Reading mutations in a minibinder designed against ColR

The starting design is a helical minibinder of 66 residues, modelled against ColR, a DNA-binding response regulator from Gammaproteobacteria. The target sequence may cover just one domain of that protein.

Target: MQVADLVYDLDTLEVTREGRMLKLNPVGLKLLAVLMQKSPHVLRREILEEALWGDDCPDSDSLRSHVHQLRQVIDKPFGKPLLQTVHGVGYRLAEGRDGV

Starting binder: GLPYWRRTLELLKEYAKEAKDKEIKHDFLLFAASVEDAEKKGEREAERYVRRSRKEIERLIREFRQ

The binder meets the target with its second helix. Binder His26 hydrogen-bonds to target Tyr8 and rests against both that strand residue and Leu10 in the adjoining loop. Binder Leu29 lies against target Asp11 and Leu13. Binder Leu30 reaches a target helix at Pro26, Leu29 and Lys30, while binder Ser34 and Asp37 also lean on that proline.

Every structure and effect described here is computed, not measured. Each candidate carries one mutation and is compared with the parent, the best design up to that point.

Q: Predict the consequence of lysine in place of binder Leu29 for target engagement.

A: Probably weaker engagement, so the parent stays. The leucine sits against target Asp11 and Leu13, and the candidate has no reliable pose. Lysine could in principle pair with the aspartate, but giving up a branched, nonpolar side chain beside target Leu13 seems to cost more.

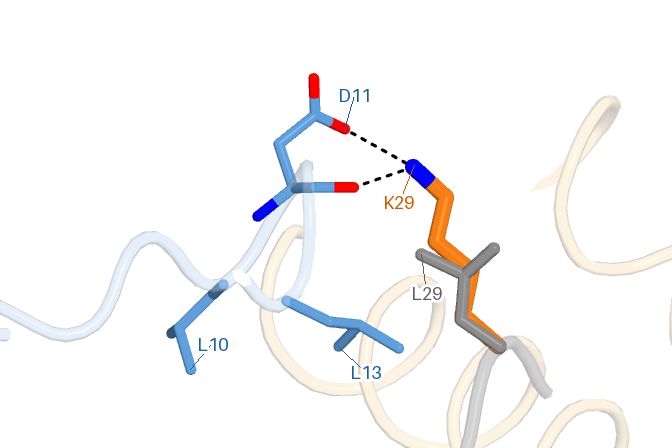
Lysine in place of binder Leu29 near target Leu10, Asp11 and Leu13, with the old side chain gray, the new one orange and target residues blue. These views use one predicted model apiece and draw its polar contacts as dashes; the text counts only contacts that most of the models share.

Q: Does glutamate in place of binder Lys25 represent a predicted improvement in binding?

A: No, a large predicted regression, and the mutation is dropped. The lysine, on the second helix, only grazes target Asp11. With glutamate, the complex cannot be modelled with confidence. A likely reason is that the charge reversal sets one acid beside another.

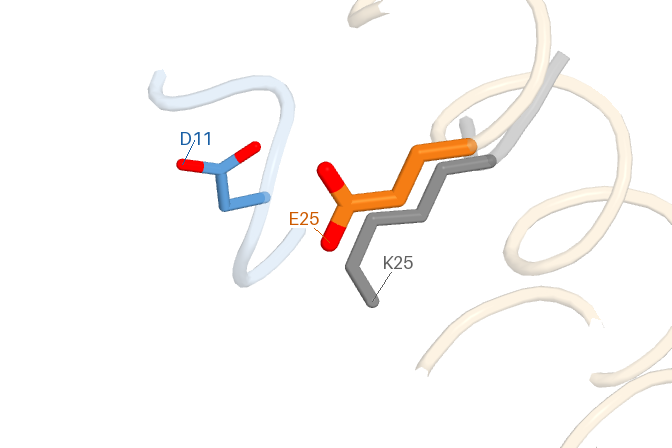
Glutamate in place of binder Lys25, shown with target Asp11.

Q: Tell me whether the candidate with glutamine in place of binder Ser34 should gain or lose affinity.

A: It is predicted to lose affinity and is set aside. The small serine fits against target Pro26, whereas the glutamine version finds no dependable placement. There may be little room for a longer side chain here.

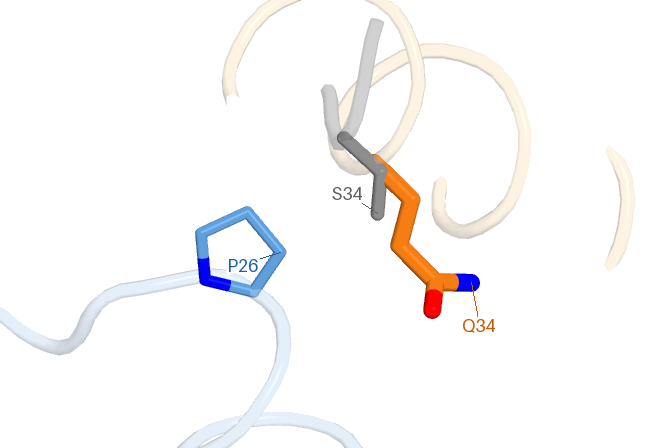
Glutamine in place of binder Ser34, beside target Pro26.

Q: What's the modelled effect of tryptophan in place of binder Leu29 on binding?

A: Negative. The leucine stays, along with its contacts to target Asp11 and Leu13. Tryptophan is also hydrophobic, yet it leaves the pose uncertain, which suggests that this spot cares about size and shape as well as nonpolar character.

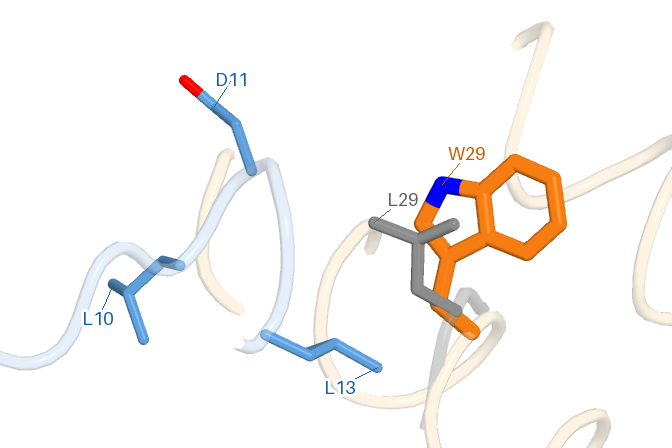
Tryptophan in place of binder Leu29, with target Leu10, Asp11 and Leu13.

Q: Which direction does predicted affinity move with glutamine in place of binder Ala33?

A: Downward, and the parent is kept. The alanine, on the second helix, makes only glancing contact with target Leu13 and Pro26. The candidate has no trustworthy pose to inspect, but a long polar side chain may fit poorly between those nonpolar neighbours.

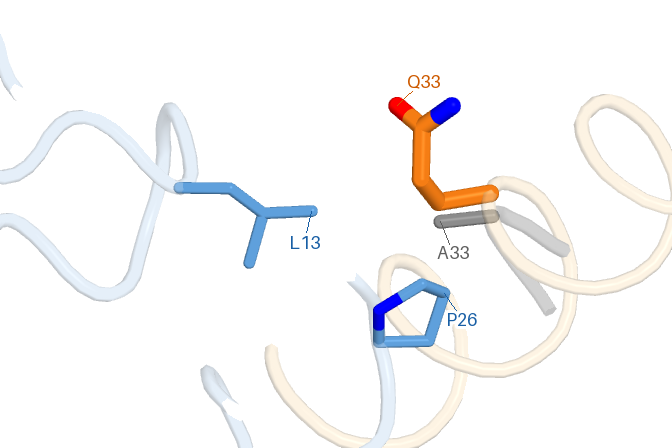
Glutamine in place of binder Ala33, with target Leu13 and Pro26.

Q: Assess whether serine in place of binder Leu30 damages modelled binding.

A: It does; predicted binding suffers badly, and the candidate is discarded. The leucine covers target Pro26, Leu29 and Lys30. With serine, no convincing arrangement of the two proteins emerges, probably because a short, polar side chain cannot supply the same hydrophobic packing.

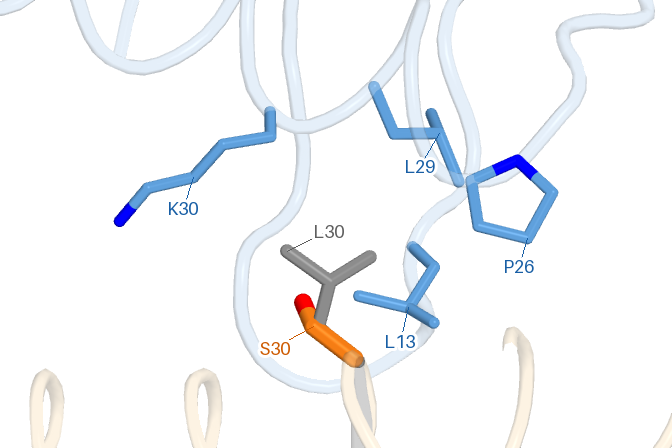
Serine in place of binder Leu30, overlaid on the parent's pose, with target Leu13, Pro26, Leu29 and Lys30.

Q: Predict the consequence of methionine in place of binder Asp27 for target engagement.

A: Probably little or no change, so aspartate remains on this part of the second helix. It only brushes target Lys30, while methionine settles against that lysine. However, binder Leu30 loses its contact with target Pro26, and the gain and loss may cancel.

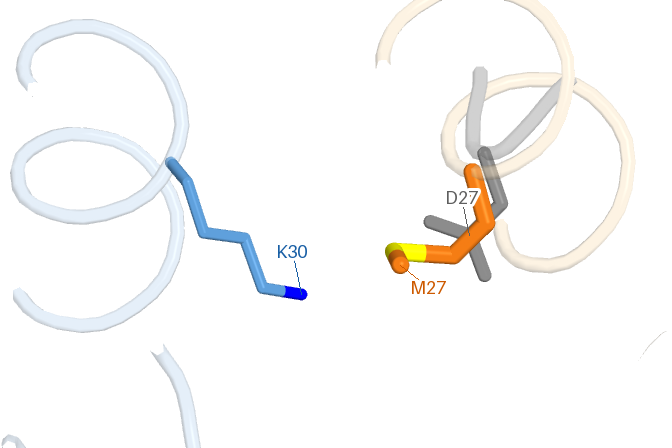
Methionine in place of binder Asp27, next to target Lys30.

Q: Does alanine in place of binder Glu56 represent an improvement in computed binding?

A: No; predicted binding is about the same, and the parent stands. This glutamate is on the third helix and just skims target Trp53 and Gly54. Alanine makes no lasting contact with the target, so the original touch appears to contribute little.

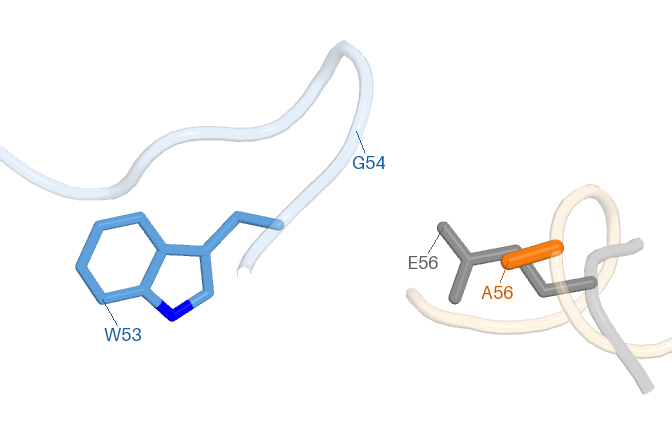
Alanine in place of binder Glu56, with target Trp53 and Gly54.

Q: Tell me whether the candidate with isoleucine in place of binder Leu30 should gain or lose affinity.

A: It gains predicted affinity and becomes the parent. Leucine contacts target Pro26, Leu29 and Lys30; isoleucine keeps target Leu29 and trades the other two for Leu13. The two side chains are the same size, but isoleucine branches nearer the backbone, which may fit it better between the target's two leucines.

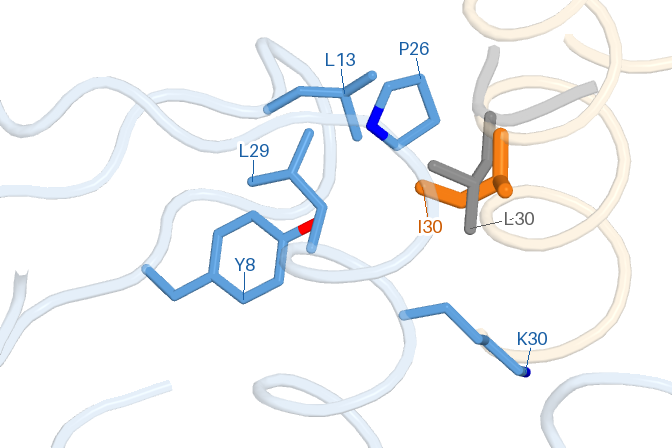
Isoleucine in place of binder Leu30, among target Tyr8, Leu13, Pro26, Leu29 and Lys30.

Q: What's the predicted effect of methionine in place of binder His26 on binding?

A: Negative, and strongly so; histidine is retained. Its ring hydrogen-bonds to target Tyr8 and lies against Tyr8 and Leu10. The methionine candidate cannot be placed reliably. Methionine offers neither a flat ring nor a comparable hydrogen-bonding group, and either loss could be responsible.

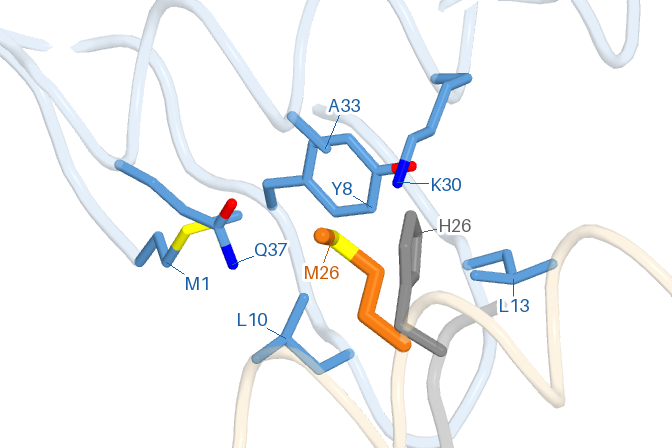
Methionine in place of binder His26, with nearby target residues including Tyr8, Leu10 and Leu13.

Q: Which direction does modelled affinity move with glycine in place of binder Ile30?

A: Steeply downward in the prediction, so isoleucine stays. Glycine has no side chain to set against target Leu13 and Leu29, and the pose becomes uncertain. It also tends to loosen helices. Together with the serine result, this points to a need for nonpolar bulk here.

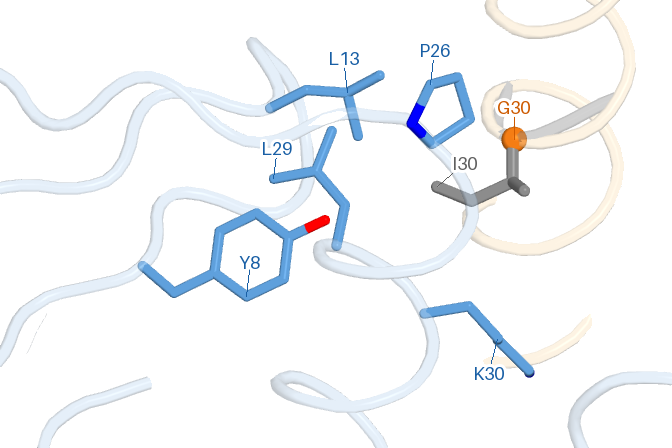
Glycine in place of binder Ile30, overlaid on the parent's pose, with target Tyr8, Leu13, Pro26, Leu29 and Lys30.

Q: Assess whether phenylalanine in place of binder Leu29 damages predicted binding.

A: It does; modelled binding suffers severely, and the mutation is rejected. The leucine's fit against target Asp11 and Leu13 gives way to an unresolved pose. Since lysine and tryptophan also fall short, the site seems to prefer a compact aliphatic side chain to either a charge or a rigid ring.

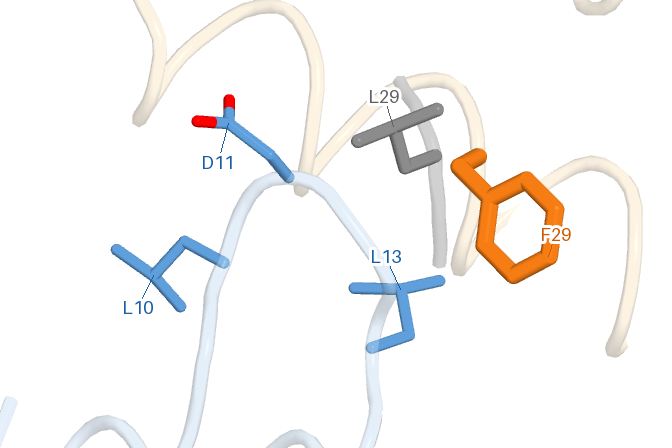
Phenylalanine in place of binder Leu29, near target Leu10, Asp11 and Leu13.

Q: Predict the consequence of arginine in place of binder Lys25 for target engagement.

A: Probably stronger engagement, and this candidate is the new parent, with Ile30 carried along. Where lysine hardly reaches target Asp11, arginine forms a salt bridge with it. Its longer side chain and broad guanidinium group plausibly meet the carboxylate more easily. The glutamate result supports the same reading: this position favors positive charge.

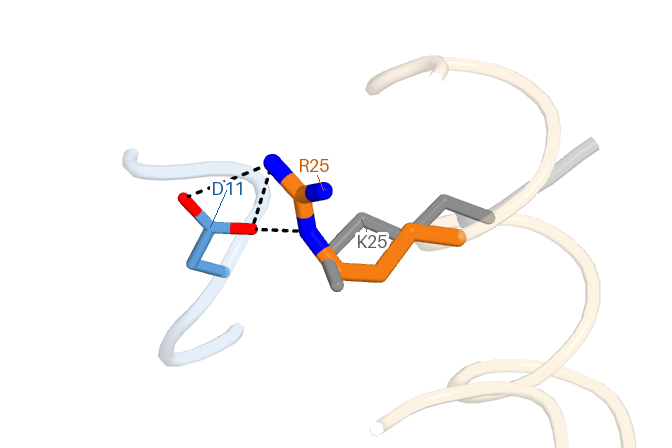
Arginine in place of binder Lys25, shown with target Asp11.

Q: With Arg25 now in the binder, does methionine in place of binder His26 represent a predicted improvement in binding?

A: No, a large predicted regression again, and the parent is unchanged. Histidine still provides the hydrogen bond to target Tyr8 and the packing against Tyr8 and Leu10, and methionine again yields no credible pose. The neighbouring salt bridge apparently cannot make up for the histidine.

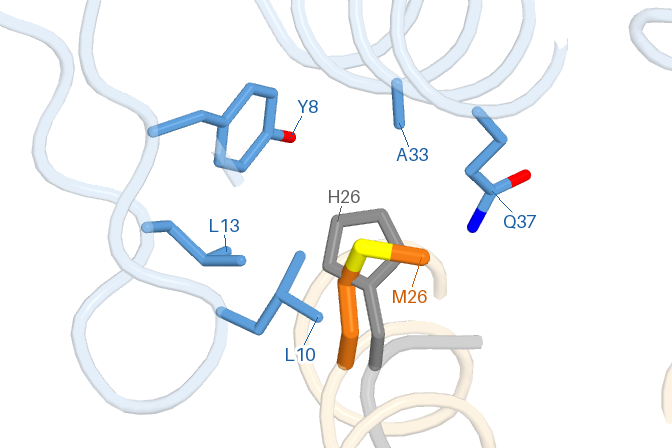
Methionine in place of binder His26, with target Tyr8, Leu10, Leu13, Ala33 and Gln37.

Q: Tell me whether the candidate with phenylalanine in place of binder Ser34 should gain or lose affinity.

A: It loses predicted affinity and is not kept. In this parent the serine only just meets target Pro26, while phenylalanine presses against both Pro26 and Val27. Binder Glu56 also no longer sits close to the like charge of target Asp55. Both changes look helpful, so the contacts do not explain the result. As with glutamine, a larger residue here does worse than serine.

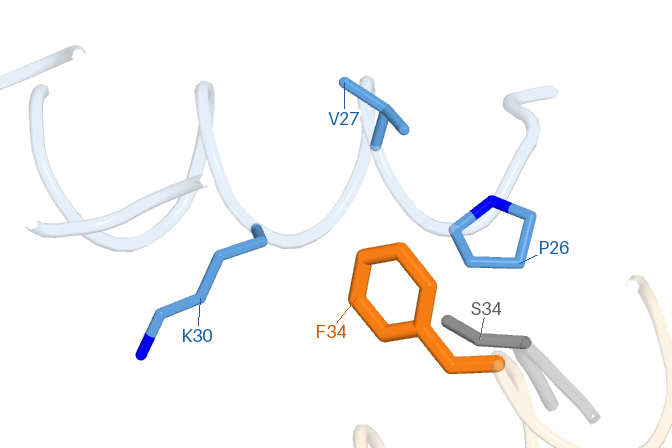
Phenylalanine in place of binder Ser34, with target Pro26, Val27 and Lys30.

Q: What's the computed effect of phenylalanine in place of binder Glu23 on binding?

A: Positive, and the mutation is carried forward. The glutamate, early in the second helix, scarcely touches target Gln37. Phenylalanine lies against both Gln37 and Leu10, and its ring is probably a better partner for that leucine than a charged group is. Two more contacts appear: binder Lys22 with target Leu10, and binder Glu56 with target Gly54.

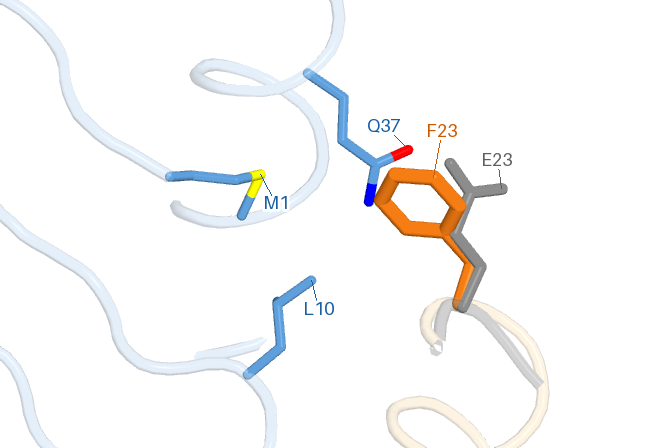
Phenylalanine in place of binder Glu23, with target Met1, Leu10 and Gln37.

That last candidate is the best design overall. It combines Phe23, Arg25 and Ile30, has a confidently modelled interface, and is predicted to bind far better than the starting design.

Final binder: GLPYWRRTLELLKEYAKEAKDKFIRHDFLIFAASVEDAEKKGEREAERYVRRSRKEIERLIREFRQ

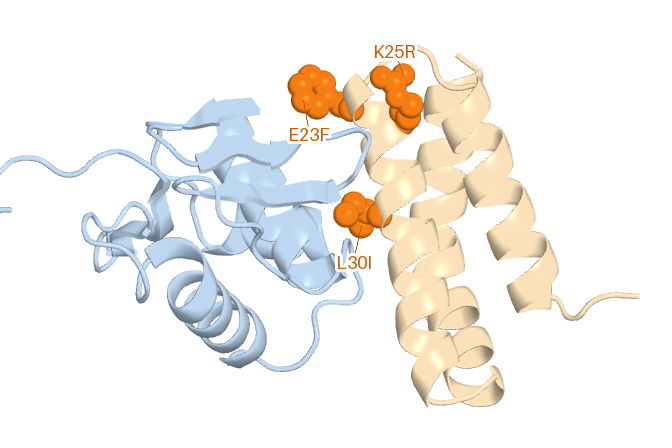
The whole final complex, with the target pale blue, the binder pale orange and the side chains that differ from the start as orange spheres.

For this target, the predictions favor an interface carried by the binder's second helix. At its centre, they favor leucine at binder position 29, against target Asp11 and Leu13, and isoleucine at 30, against target Leu13 and Leu29. Beside these, they favor histidine at binder position 26 to hydrogen-bond with target Tyr8, arginine at 25 to pair with target Asp11, and phenylalanine at 23 to cover target Leu10 and Gln37.

The edges seem more forgiving. In the final model, binder Asp27 forms a salt bridge with target Lys30, and binder Glu56 lies near the like-charged target Asp55, but replacing either in the starting design makes little predicted difference. Binder Lys22 and Asp37 add packing against target Leu10 and Pro26, respectively, though neither is tested.

On the binder, the predictions argue against an acid at 25, methionine at 26, lysine or an aromatic ring at 29, and a very small residue at 30. They also favor keeping positions 33 and 34 small where they face target Pro26, since extra bulk at 34 lowers predicted affinity even when it adds contacts.